Designing a helical binder for rubrerythrin

How does a small protein hold on to a helical surface where greasy and charged side chains lie side by side? This site on rubrerythrin from Thermincola mixes leucine, alanine and tyrosine with glutamates and lysines, so a binder must cover nonpolar surface while accommodating the charges around it. Every structure and outcome here is a computed prediction rather than a laboratory measurement.

The target is: MNTETLTEKEIAQMAIDIEERGVRFYTGVAEMFNREEVKLAFYKLAEEEKEHARTFRQLFASLEPESSLEDVKTVEYLKAIIHSTVFPEGREEAVLQQIKTPAEALHVGIQAEKDAILFYQEMYNKSRSPKVKEVLSRLLEEEKLHLVDLRNYIDEMK

The starting binder, 85 residues long, is: MRRRRRRNRRNRRRIHRLQEALMPFAQDDLSRRVLRLLSRFLERHLDAFDDRFWEAVARIIRASSGDIELLFEIYDLARREVRRR

The binder meets the target with its second and fourth helices. We compare each mutant with the reference, meaning the best design so far, beginning with this one.

The grip of the I68F mutant on the target is predicted to loosen sharply. The binder's I68, in helix 4, only grazes the target's E47, and with phenylalanine there the complex has no reliable pose. The larger, rigid ring may not fit, but we have no trustworthy contacts to confirm that.

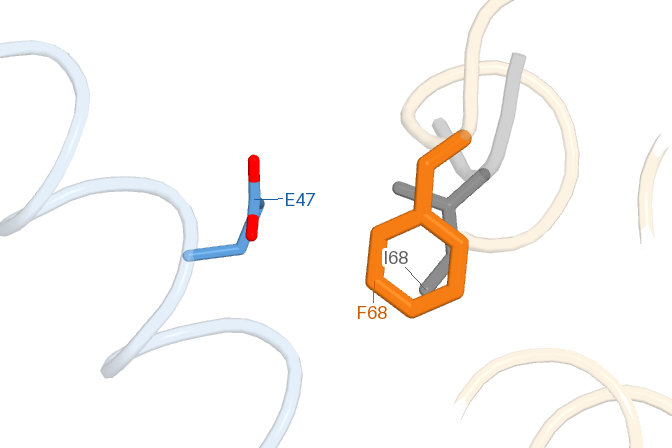
I68F near the target's E47, with the old side chain in gray, the new one in orange and target residues in blue. Throughout, dashed lines are the polar contacts of just the one model drawn; the text counts only contacts that most of the models share.

Once F72Y and R83A are made together, the binder is expected to hold the target far more loosely than the reference does. In helix 4, F72 rests against the target's Y43, K44 and E47, while R83 forms a salt bridge with its E156. The mutant cannot be placed with confidence. Burying a hydroxyl or removing an ion pair could each be costly, and we cannot separate the two.

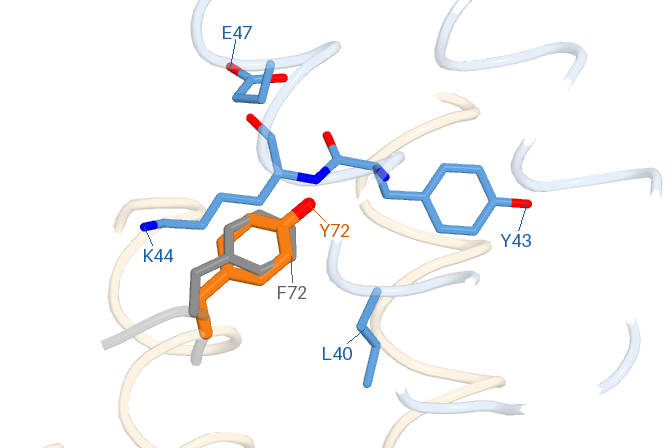
F72Y with the target's L40, Y43, K44 and E47.

With Y75F, predicted binding improves. The tyrosine in helix 4 lies against the target's E37 and L40 and donates a hydrogen bond to the backbone of E37. Phenylalanine gives up that bond but keeps the packing. Presumably the ring is what matters, and the hydroxyl does not repay the cost of leaving water. Y75F joins the reference.

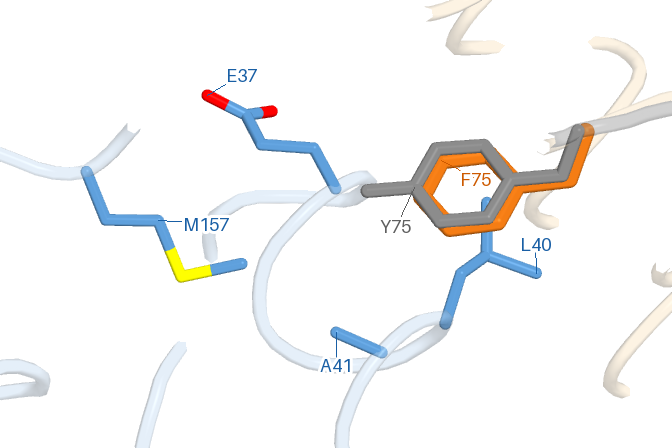
Y75F with the target's E37, L40, A41 and M157.

Modeling suggests that, upon I68L, the binder gains affinity for the target. Both side chains lean on the target's E47, and the binder's V34 actually loses touch with the target's Y43, so the contacts do not explain the gain. Leucine favors helices more than isoleucine does and is smaller than phenylalanine, which could account for both results at this position. We carry I68L forward.

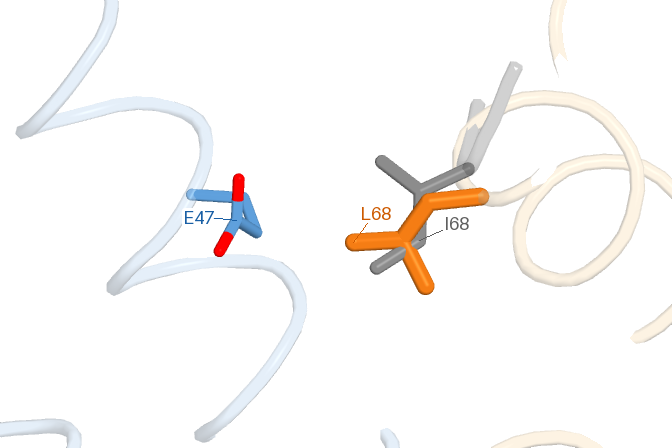
I68L beside the target's E47.

The R79G mutant has a much looser predicted grip. R79, in helix 4, lies against the target's Y153 and pairs with its E156, despite the like charge of the target's K44 nearby. Glycine makes no lasting contact. The interface also shifts: the binder's D28 finds the target's K50, while its R40 and F41 stop packing against the target's E36 and E37. We have probably removed an anchor, and glycine may destabilize the helix too.

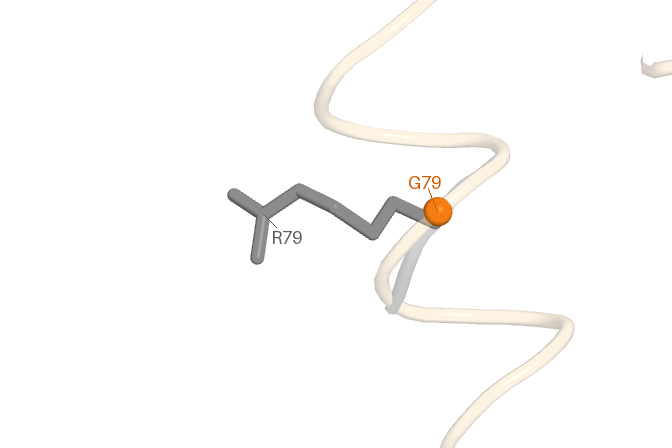
R79G, with the old binder superimposed on the new pose and no target residue near enough to draw.

Once R40H is made, the binder is predicted to hold on far more weakly than the reference. The arginine, in helix 2, lies along the target's E36, which histidine scarcely reaches. The binder's L37 also comes away from the target's E36 and L40. One possibility is that the ring sits awkwardly here and disturbs the neighboring packing.

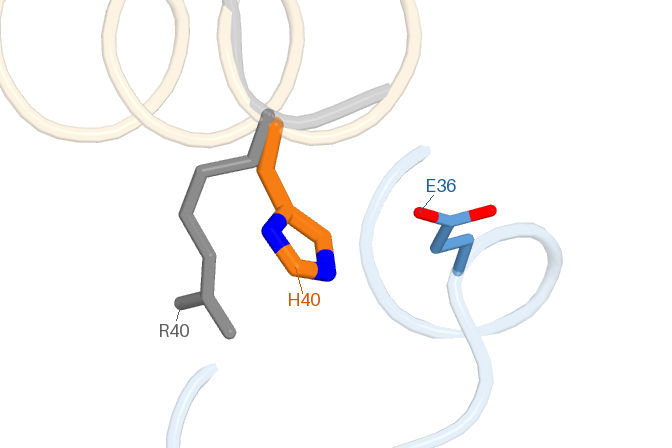
R40H and the target's E36, with the old binder superimposed on the new pose.

With R83E, computed binding weakens greatly. Arginine packs against the target's E156 and pairs with its charge, whereas glutamate makes no stable contact. Again the binder's L37 leaves the target's E36 and L40. Repulsion between the carboxylates at binder position 83 and target position 156 is a likely cause.

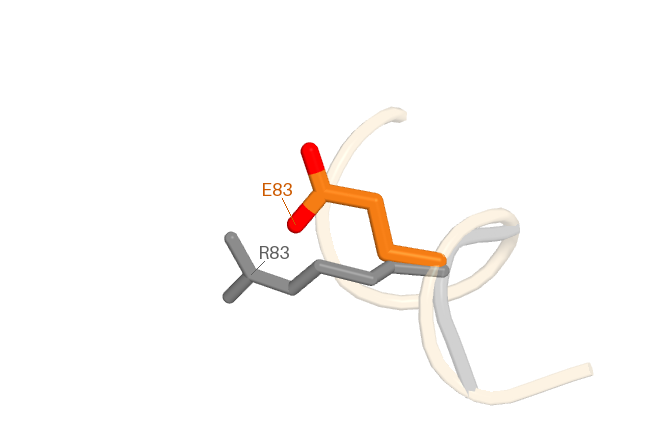
R83E, with the old binder superimposed on the new pose and no target residue within drawing range.

Modeling suggests that the binder retains its affinity upon E20R. This too reverses a charge, but in helix 1, where neither side chain has a lasting contact with the target. The effect of a charge evidently depends on what it faces. The reference is unchanged.

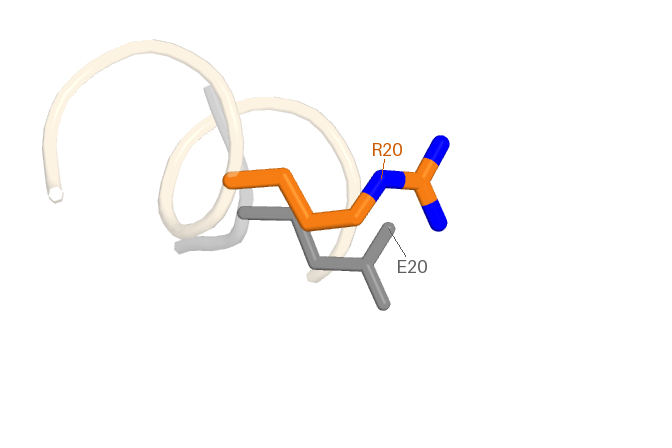
E20R, with no target residue close enough to show.

The grip of the mutant combining F75E and R83K is predicted to loosen drastically. In the reference, F75 covers the target's E37, L40 and A41, and R83 pairs with its E156. The mutant has no dependable pose. Glutamate would bring a negative charge onto a nonpolar patch beside another acid, which seems the likelier problem. Lysine keeps the positive charge but is shorter than arginine, and it may contribute as well.

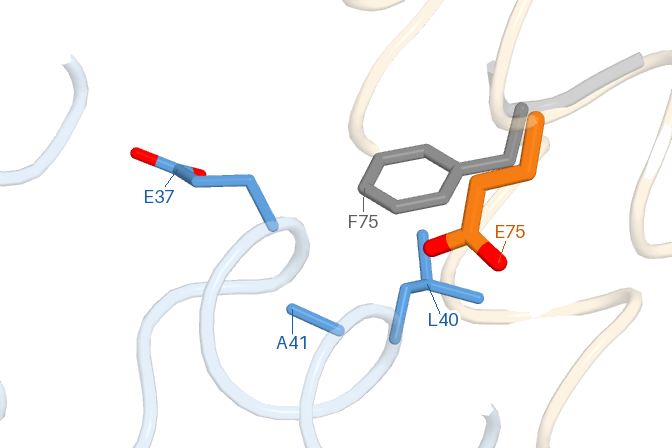
F75E with the target's E37, L40 and A41, the mutant superimposed on the earlier design's pose.

Once L30H and E81F are made, the binder is expected to grip more tightly than the reference. Histidine, in helix 2, packs against the target's Y43 just as leucine does, and position 81, in helix 4, has no steady contact in either form. Meanwhile the binder's R33 loses its hydrogen bond to the target's Y43, and its R79 no longer packs on the target's E156. These contacts offer no clear explanation. Histidine might pair well with the tyrosine ring, or removing an acid might suit this glutamate-rich site, but neither replacement is tested alone. Both enter the reference.

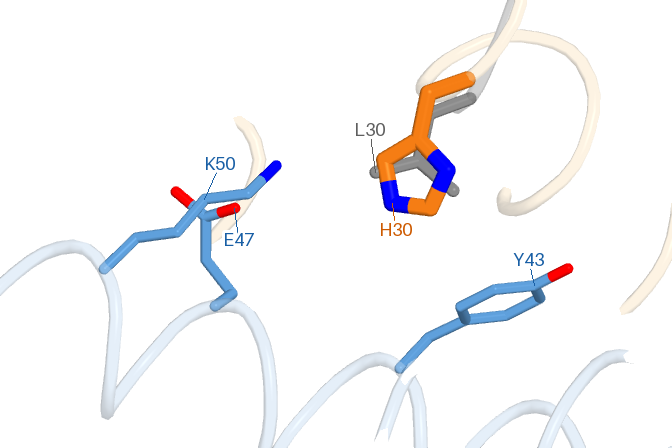
L30H with the target's Y43, E47 and K50.

With R32A and R40A, both in helix 2, predicted binding holds steady. Position 32 has no persistent target contact before or after. R40 has a salt bridge to the target's E36 in the current reference, and alanine loses it while still touching that residue. The bridge therefore looks dispensable, and the earlier result with histidine more likely reflects its shape or weaker helix preference than the missing charge. We keep the reference.

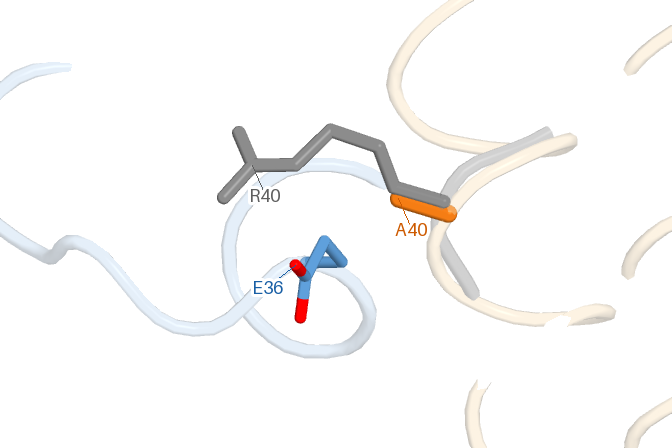
R40A beside the target's E36.

Modeling suggests that the binder loses affinity upon R44H and D76R. In helix 2, position 44 trades a salt bridge with the target's E36 for a hydrogen bond. In helix 4, D76 pairs with the target's K44, whereas arginine puts a like charge beside that lysine and reaches to the target's D149. The binder's R79 also gains a bridge to the target's E37. The new pairs apparently fail to compensate, though either replacement could be responsible.

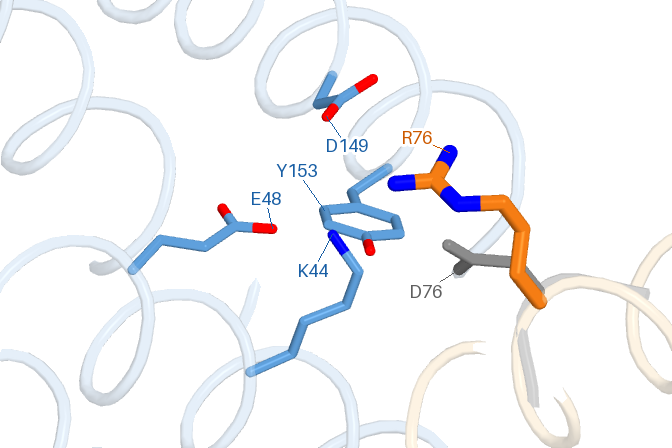
D76R with the target's K44, E48, D149 and Y153.

The predicted grip of the R5T mutant neither tightens nor loosens. Position 5 lies in the arginine-rich opening of helix 1, and neither residue settles against the target, so there is little to lose. The reference stands.

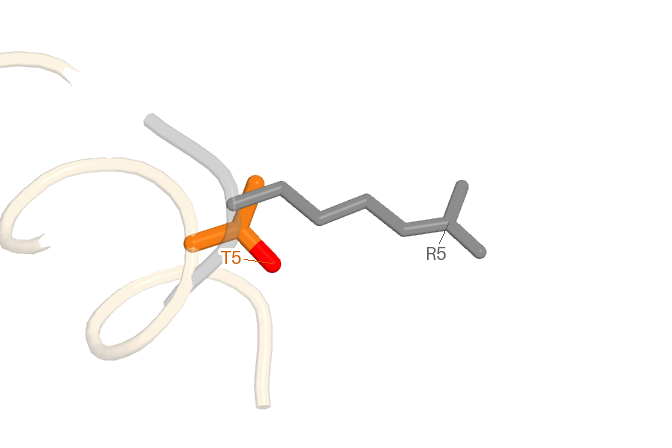
R5T, with no target residue near enough to draw.

Once F72I is made, the binder is expected to hold the target much more loosely than the reference does. Phenylalanine spans the target's Y43, K44 and E47, and with isoleucine no convincing pose emerges. Being hydrophobic seems insufficient here: a flat ring can probably cover the tyrosine and the carbon stems of the charged residues in a way that a short, branched side chain cannot.

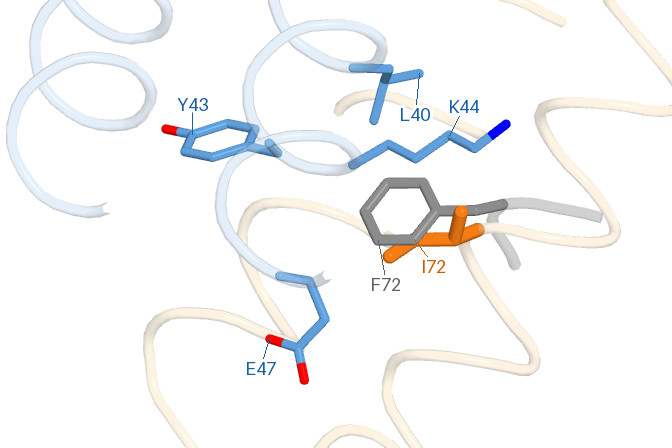
F72I with the target's L40, Y43, K44 and E47.

With H16G, modeled binding stays about the same. Glycine can weaken a helix, but this position in helix 1 has no steady contact with the target either way. We do not adopt it.

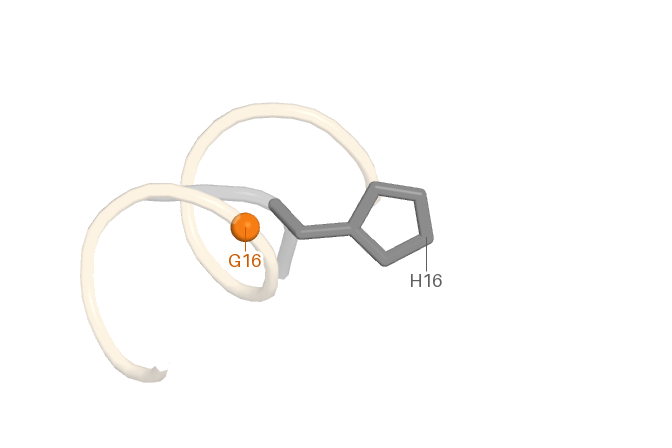
H16G, with no target residue within drawing range.

Modeling suggests that the binder keeps its affinity upon R33T. The arginine in helix 2 rests on the target's Y43, and threonine lets that contact go. It seems to be a peripheral one, perhaps because the binder's H30, L37 and F72 also cover that tyrosine. The reference stays as it is.

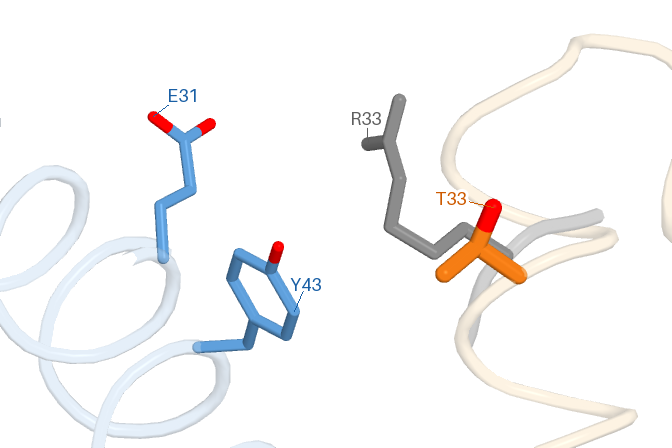
R33T with the target's E31 and Y43.

The best design overall carries L30H, I68L, Y75F and E81F, and it is predicted to bind far better than the starting design, with a confidently modeled interface.

Its sequence is: MRRRRRRNRRNRRRIHRLQEALMPFAQDDHSRRVLRLLSRFLERHLDAFDDRFWEAVARIIRASSGDLELLFEIFDLARRFVRRR

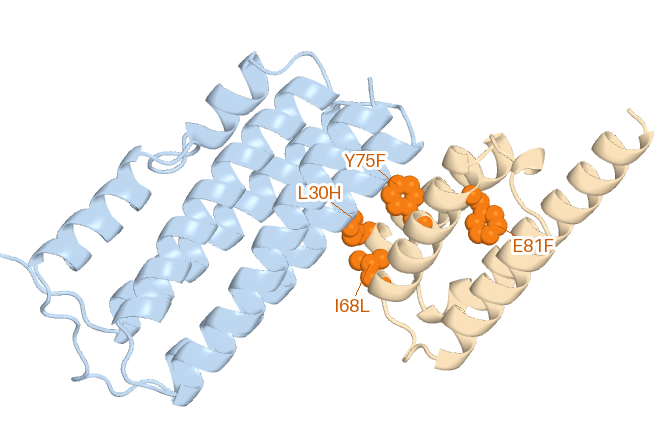
The final complex, with the target in pale blue, the binder in pale orange and the side chains that differ from the start as orange spheres.

So what does this target want? The predictions favor a nonpolar center on the binder: phenylalanine at 72 over the target's Y43, K44 and E47, phenylalanine at 75 over its E37, L40 and A41, and leucine at 68 beside its E47. The binder's L37 and F41 extend this surface, though neither is varied here. Histidine at 30 and phenylalanine at 81 are favored as a pair.

Around that center, the predictions favor arginines at binder positions 79 and 83, facing the target's E156. They also support keeping the binder's R44 opposite the target's E36 and its D76 opposite the target's K44, although these are only tested together. Binder positions 33 and 40 can accept small side chains, and the tested positions in helix 1 are tolerant. The replacements to avoid, by these predictions, are phenylalanine at 68, isoleucine at 72, histidine at 40, glycine at 79 and glutamate at 83, and probably also tyrosine at 72 and an acid at 75.